# Fitting a minibinder to gluconokinase

This site on gluconokinase from Pseudomonadota mixes nonpolar side chains with acidic and basic ones. The chemical problem is to cover the greasy surface closely without cutting charged groups off from water or from a partner. The binder is a helical protein of 81 residues. All structures and binding effects here are inferred by computation, not measured.

Target sequence: MDRAISALAVMGVAGCGKSCVGAAIAVLSEGRLIEGDAFHPPANIAKMSAGAPLTDEDRAGWLDRLGEELVACLGAGERPVLTCSALKKRYRDTLRHALPGLGFVYLELTPEVAAARVANRPGHFMPASLIKSQFDALEPPHREAATLTLDATLPLEILAERASQWWRASNTAGGANSAQPERGETYRSLRDTSGA

Starting binder sequence: SEALLRRVEELYELLNEEEKVWLLVFIRQAQRVRKAMDRGEDPSPLRAELKQLKEKIAFDFQNPYLDEGMDTVEEIYGVKQ

In silico complex, binder last:
Amino acid sequence: MDRAISALAVMGVAGCGKSCVGAAIAVLSEGRLIEGDAFHPPANIAKMSAGAPLTDEDRAGWLDRLGEELVACLGAGERPVLTCSALKKRYRDTLRHALPGLGFVYLELTPEVAAARVANRPGHFMPASLIKSQFDALEPPHREAATLTLDATLPLEILAERASQWWRASNTAGGANSAQPERGETYRSLRDTSGA
Amino acid sequence: SEALLRRVEELYELLNEEEKVWLLVFIRQAQRVRKAMDRGEDPSPLRAELKQLKEKIAFDFQNPYLDEGMDTVEEIYGVKQ
């Protein structure tokens, strides 16, 4: 039974661009960005900062919290765009159980490109060993339901446009509503309300 | 005011593609804070999110035009801390 996609999770390894692509999708789709990393407990943050990979047990409470945030966002009448590495199928299934209408956008990179991007990112350091552990853990979501794979090396605008169009098409019959919102739509709303 | 709106427009055009996206995300969050205030709801959780978002953007981009853009947006919506 086909289910409309009510929320997106932008997934992939560190360096794939989850945060910026998720932000751009939220802009184009009039959605609400939920940055999954902001919901880690302090113990998880300490482990990642020390270069230690998180275990399945370390993630369990975090994923439950993300599921709650997705449901709360929908309950508030908003369209969530979650960023979450979501590297294993069981993590994705945990989120799907919390919200069956959750679709995934997988930003695919090679290990070489991911390592290069992370090494050059100012203000954020992640050891190469942690990058390798992410690729070792990664179970690519190819052929999973409600999942779109994109080449993360494409320009930001293209990634966001394709994801947003895919999401819209998944929620409508016939695809007639694939017209892109204007990039300045939030900005135009600002002008529309400035007369008070 | 109209002058503040024109200033945001000017600043927006000085930003690169990623910076433009993040300013638009910031505007949306500022609007959420304003809406909560207008409804008489406690805006504190949304204000905390706005503050954290501002700090992230400022740290990631180190661009005074973007910083001024965010400040001007806060003034437009009356959501400065």
């Amino acid at each position: 039974m086909d289910r409309a996609i009510s929320a997106l999770a932008v997934m992939g390894v560190a360096g794939c661009g989850k945060s910026c692509v998720g932000a751009a999708i939220a802009v184009l789709s009039e959605g609400r960005l939920i940055e999954g990393d902001a919901f880690h407990p302090p113990a998880n943050i300490a482990k990642m900062s020390a270069g230690a990979p998180l275990t399945d047990e370390d993630r369990a409470g975090w994923l439950d919290r993300l599921g709650e945030e997705l449901v709360a966002c929908l309950g508030a009448g908003e369209r969530p765009v979650l960023t979450c590495s979501a590297l294993k199928k069981r993590y994705r299934d945990t989120l799907r159980h919390a919200l069956p209408g959750l679709g995934f956008v997988y930003l695919e990179l090679t290990p070489e490109v991911a390592a290069a991007r992370v090494a050059n990112r100012p203000g954020h350091f992640m050891p190469a060993s942690l990058i390798k552990s992410q690729f070792d853990a990664l179970e690519p979501p190819h052929r999973e339901a409600a999942t779109l794979t994109l080449d993360a090396t494409l320009p930001l605008e293209i990634l966001a446009e394709r994801a947003s169009q895919w999401w819209r098409a998944s929620n409508t019959a016939g695809g007639a509503n694939s017209a892109q919102p204007e990039r300045g739509e939030t900005y135009r709303s600002l002008r529309d309300t400035s007369g008070a | 005011s109209e002058a503040l709106l024109r200033r945001v427009e000017e600043l927006y055009e000085l930003l690169n593609e990623e910076e433009k996206v993040w300013l638009l995300v910031f505007i949306r969050q500022a609007q959420r804070v304003r809406k909560a205030m207008d409804r008489g709801e406690d805006p504190s959780p949304l204000r905390a999110e706005l503050k954290q978002l501002k700090e992230k953007i400022a740290f990631d981009f180190q661009n005074p035009y973007l910083d001024e853009g965010m400040d001007t947006v806060e003034e437009i919506y009356g959501v400065k801390q």

Each mutant is compared with the parent sequence, meaning the best design up to that point. Changes are always in the binder, and residues belong to the binder unless marked as the target's.

## 1. L5V and E18D

Q: What happens when L5V in helix 1 and E18D in helix 2 both shorten a side chain?

A: The mutant comes out behind in the prediction. V5 still touches target L190 but exchanges target S194 for R191, while D18 stays against target C20. E2 loses its salt bridge to target R191, and E9 a hydrogen bond to target Y187. Neither change can be blamed alone.

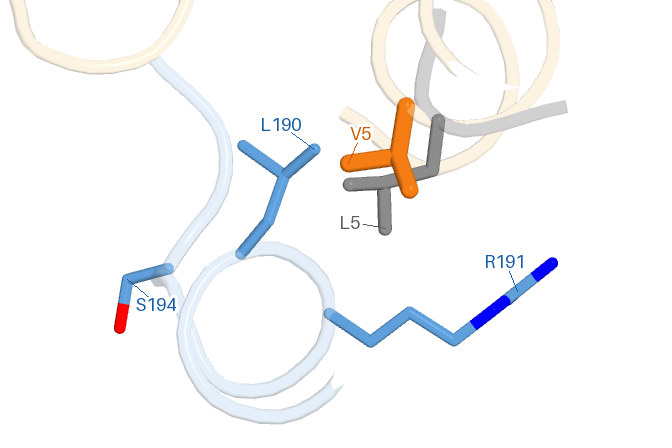
L5V, with the old side chain gray, the new one orange, and target L190, R191 and S194 blue. Throughout, dashed lines are the polar contacts of just the one model drawn; only those that persist from model to model count as bonds in the text.

## 2. Y12W and R32N

Q: How does Y12W in helix 1 fare together with R32N in helix 2?

A: A weaker binder is expected. Y12 only grazes target R183, and W12 finds no lasting partner. Binder R32 forms a salt bridge with target E78 and a hydrogen bond to the backbone of target G31. The short, neutral asparagine loses both, and the bridge from binder E49 to target R32 also goes. R32N is the likelier cause, though it is not isolated.

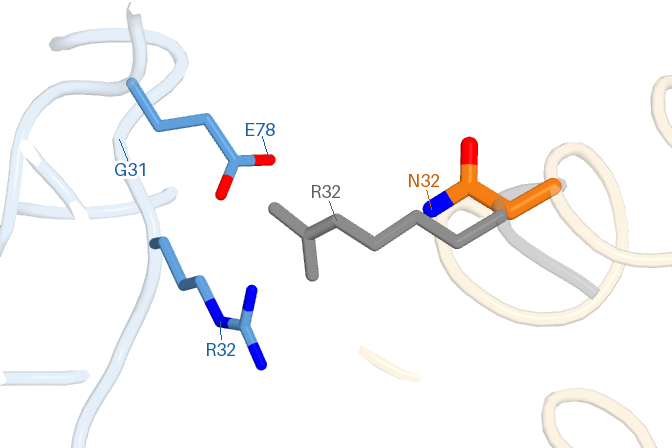
Binder R32N beside target G31, R32 and E78.

## 3. E2I and E9R

Q: What if E2I and E9R replace two acids in helix 1?

A: The prediction puts this mutant far behind. Both glutamates pair with target R191, and E9 also hydrogen-bonds to target Y187. I2 has no stable contact, R9 bonds instead to the backbone of target L190, and the binder shifts. A positive charge plausibly suits the neighborhood of target R191 poorly.

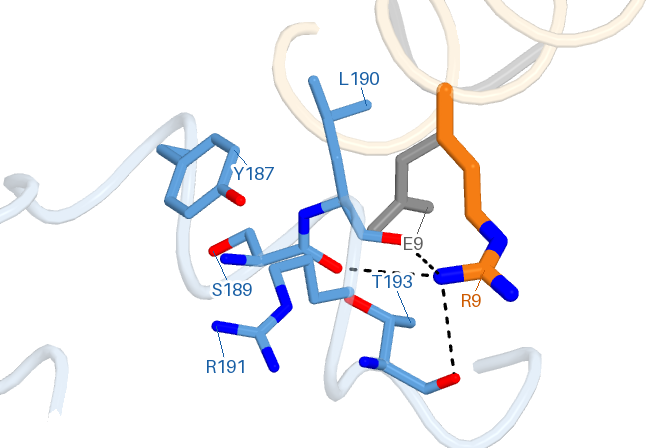
E9R near target Y187, L190 and R191.

## 4. Y77Q

Q: What does Y77Q do in helix 4?

A: Predicted binding is about the same, so the parent sequence stays. The tyrosine rests against target L190, which glutamine hardly reaches, while Y12 gains contact with target Y187. The E2 salt bridge and E9 hydrogen bond lost in mutant 1 vanish here too, so their loss need not be costly.

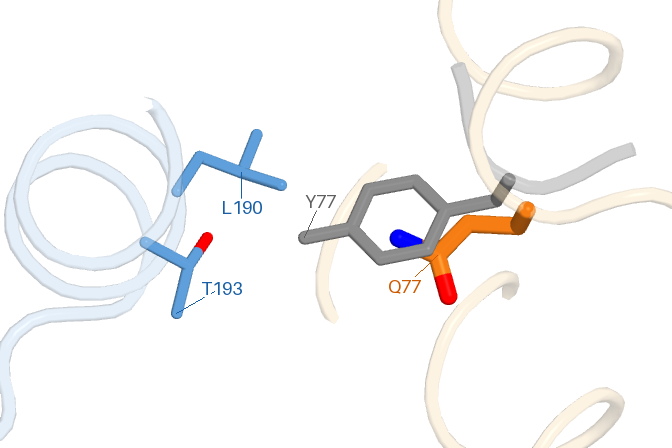
Y77Q with target L190 and T193.

## 5. E9W

Q: How does E9W fare as a single change?

A: It is expected to be a much weaker binder. Tryptophan lies against target R191 but cannot pair with its charge, and the contacts with target Y187 disappear. E2 also loses its bridge to target R191. Together with mutant 3, this suggests that position 9 suits an acid better than a bulky neutral or positive side chain.

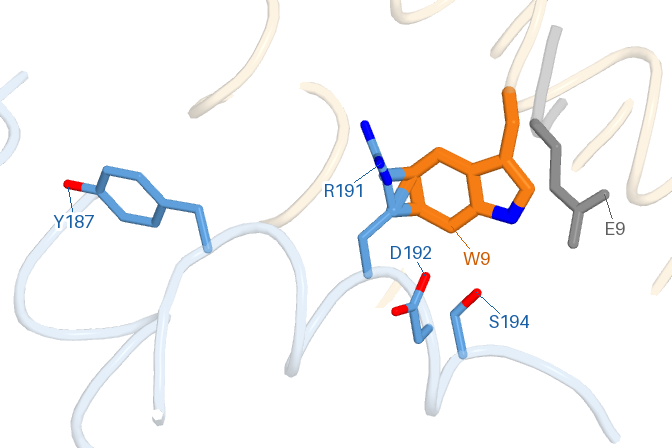
E9W among target Y187, R191, D192 and S194.

## 6. V21Q

Q: What follows when V21Q places an amide in helix 2?

A: The mutant falls far behind in the prediction. V21 sits against target A23 and A24, whose methyl groups offer no hydrogen bonds. Burying an amide there would probably strip away its water without compensation. The mutant cannot be placed reliably on the target, so its contacts are unknown.

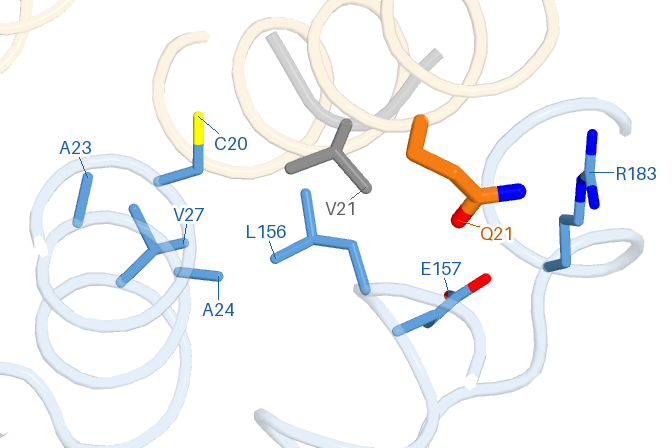
V21Q with target A23, A24, V27 and L156.

## 7. V21I

Q: And what does V21I do at the same position?

A: This mutant comes out ahead in the prediction and becomes the parent sequence. Isoleucine keeps the contacts with target A23 and A24 and also reaches target L156. Nearby, E17 gains a salt bridge to target R183, although E9 loses a hydrogen bond to target Y187. The extra carbon probably fills nonpolar space that valine leaves open.

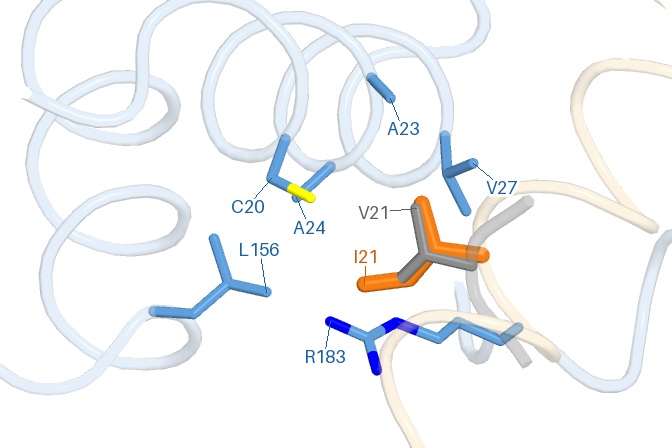
V21I with target A23, A24, L156 and R183.

## 8. L24Y

Q: What is the effect of L24Y, one turn along helix 2?

A: Much weaker binding is predicted. L24 nestles against target V27, R183 and T186, whereas the tyrosine mutant has no dependable modelled position. A rigid ring with a polar tip may not fit the space that leucine occupies.

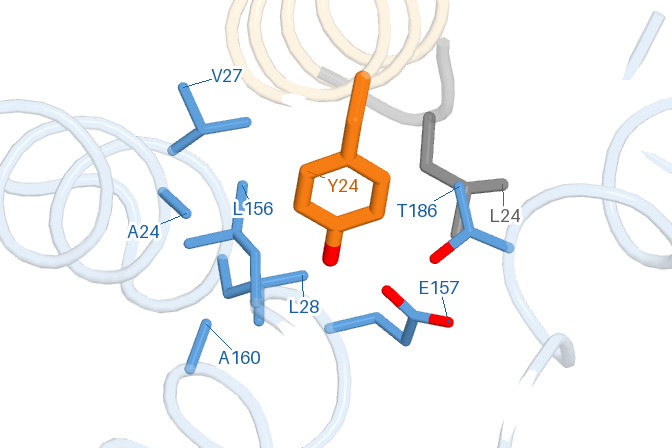
L24Y near target A24, V27, L28 and T186.

## 9. R28K and F61Y

Q: What comes of pairing R28K in helix 2 with F61Y in helix 3?

A: The mutant is expected to be a stronger binder, and both changes join V21I in the parent sequence. R28 only brushes target E30, and K28 keeps the positive charge without a regular partner. F61 has no persistent contact, while Y61 just reaches target C20. These marginal contacts do not explain the gain, and neither change can claim it alone.

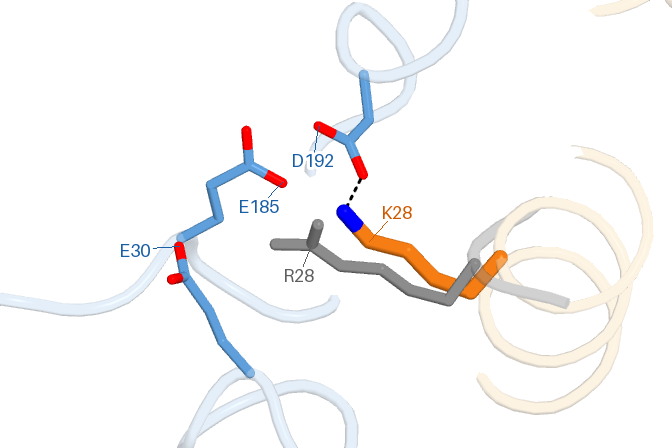
R28K with target E30, E185 and D192.

## 10. I21W

Q: How does position 21 respond to the larger side chain of I21W?

A: It comes out far behind in the prediction. Tryptophan leaves target A23 and L156 for a patch including target L28, A160 and E161. The binder shifts, and W22 loses target S19, A23 and L33. The ring seems too large for the original seat, so size appears to matter here along with nonpolar character.

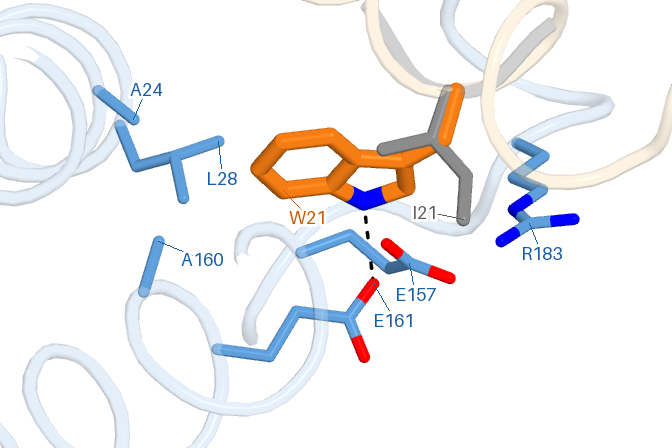
I21W, with the old binder laid onto the new pose, near target A24, L28, A160 and E161.

## 11. K28E and F59H

Q: What happens with K28E in helix 2 and F59H in helix 3?

A: A much weaker binder is expected. F59 covers target loop residues G123 and H124, and the smaller, more polar histidine lets them go. E28 skims target V27 and G31, where K28 has no lasting contact, and binder R32 loses its hydrogen bond to target G31. Lost loop packing, the charge reversal or both could be responsible.

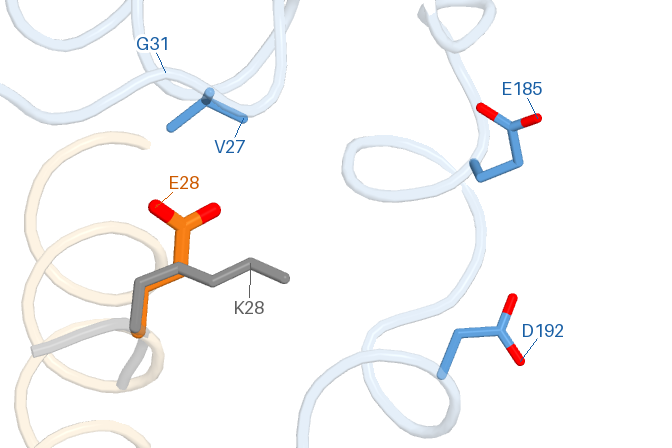
K28E with target V27, G31, E185 and D192.

## 12. D60G

Q: What if D60G removes a side chain from helix 3?

A: The prediction is about level, and the parent sequence keeps D60. Aspartate touches and hydrogen-bonds to target H124, while glycine only grazes target P122. That bond may add little because water can satisfy the same groups.

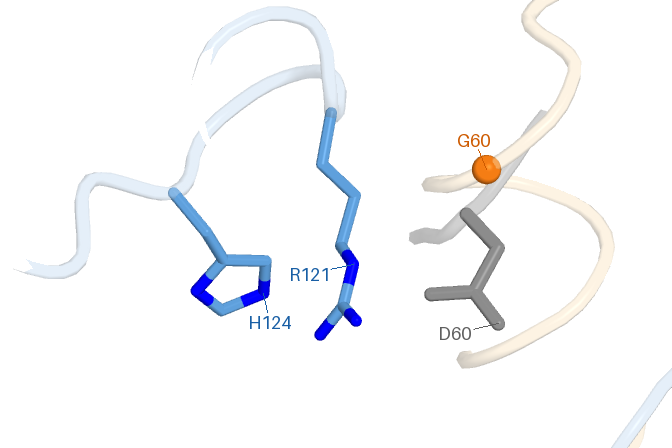
D60G beside target R121 and H124.

## 13. W22M

Q: How does W22M fare in helix 2?

A: The mutant comes out behind in the prediction. W22 spans target S19, C20, A23 and L33, of which methionine retains only A23. V25 picks up target L33, but binder R32 loses its hydrogen bond to target G31. A thin, flexible chain apparently cannot replace the broad face of the ring, even though both are hydrophobic.

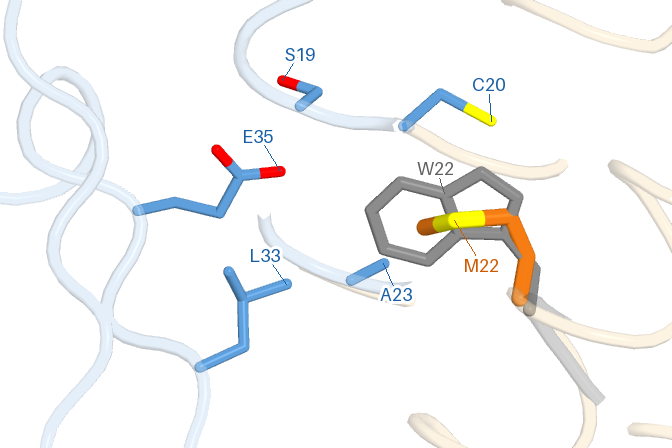
W22M with target S19, C20, A23 and L33.

## 14. E18Q and Y77A

Q: What do E18Q in helix 2 and Y77A in helix 4 do together?

A: Expected binding hardly moves, and neither change is kept. Q18 touches target C20 just as E18 does. Y77 lies against target T193 in this parent sequence; alanine scarcely reaches it, while Q31 gains contact there. As in mutant 4, the ring at position 77 appears dispensable.

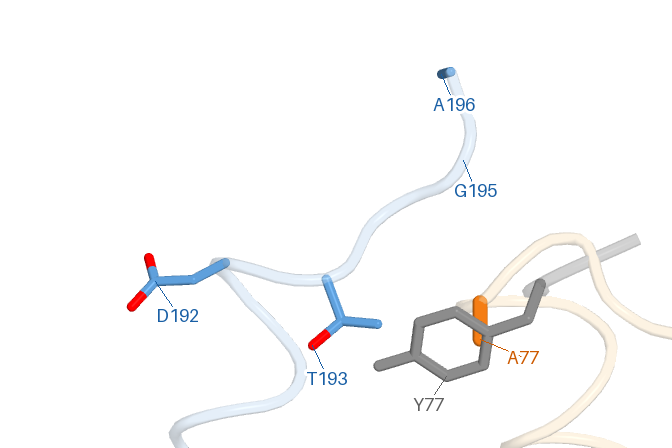
Y77A near target D192, T193, G195 and A196.

## 15. L5Y

Q: What results when L5Y puts a ring in helix 1?

A: The mutant roughly ties in the prediction, so L5 stays. Leucine has no consistent contact in this parent sequence, whereas tyrosine meets target L190. Meanwhile E9 loses its salt bridge to target R191, and binder R32 its hydrogen bond to target G31. The gain and losses may cancel.

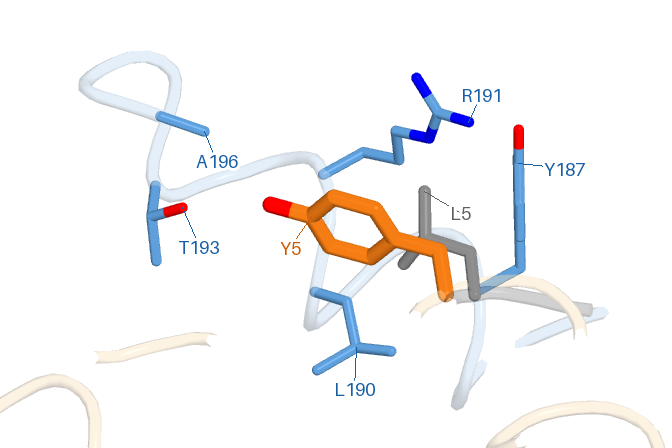
L5Y with target Y187, L190 and R191.

## 16. Q52Y

Q: What results when Q52Y puts a ring in helix 3?

A: A stronger binder is expected, and the change is carried forward. Q52 only brushes target A38, while tyrosine lies across target E35, D37 and A38. E49 gains contact with target F39, though it also nears the like charge of target E69, and I21 loses target L156. The wider coverage probably outweighs these costs.

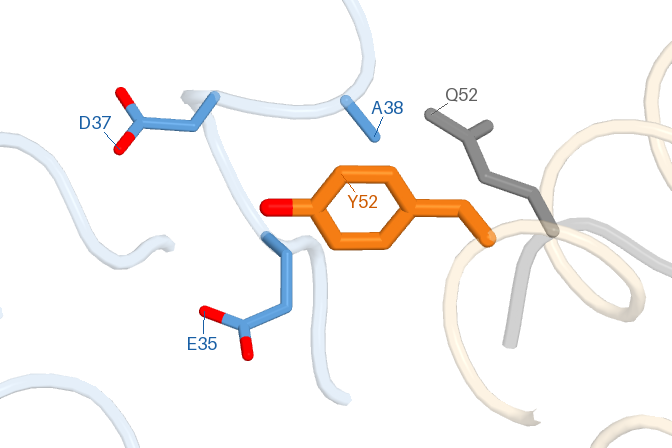
Q52Y with target E35, D37 and A38.

## What the target wants from a binder

Mutant 16 is the overall best. It carries V21I, R28K, Q52Y and F61Y, and comes out far ahead of the starting binder in the prediction, with a confidently modelled interface.

Final binder sequence: SEALLRRVEELYELLNEEEKIWLLVFIKQAQRVRKAMDRGEDPSPLRAELKYLKEKIAFDYQNPYLDEGMDTVEEIYGVKQ

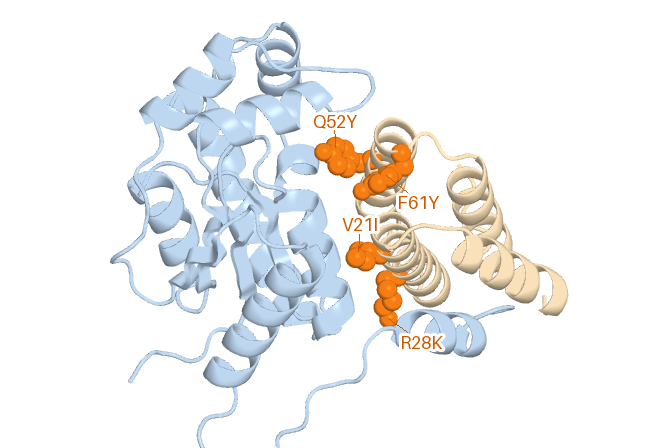
The whole final complex, with the target pale blue, the binder pale orange and side chains that differ from the start as orange spheres.

The predictions favor a closely fitted nonpolar face on helix 2. Position 21 suits a medium, branched side chain against target A23 and A24, with isoleucine ahead of valine and both glutamine and tryptophan far behind. Position 22 prefers a broad tryptophan to methionine over target S19, A23 and L33, while position 24 prefers leucine to tyrosine beside target V27 and T186.

On helix 3, the predictions favor tyrosine at 52 across target E35, D37 and A38. They also support keeping F59 against the target loop at G123 and H124, although that evidence comes from a paired change. K28 and Y61 are likewise supported only together.

Around this core, the favored designs match charges, with E9 near target R191 and, less certainly, binder R32 near target E78. Positions 60 and 77 tolerate the replacements tried, and positions 5 and 18 accept some. The predictions argue against a polar or oversized residue at 21, less coverage at 22, tyrosine at 24, and a bulky neutral or basic residue in place of the acid at 9.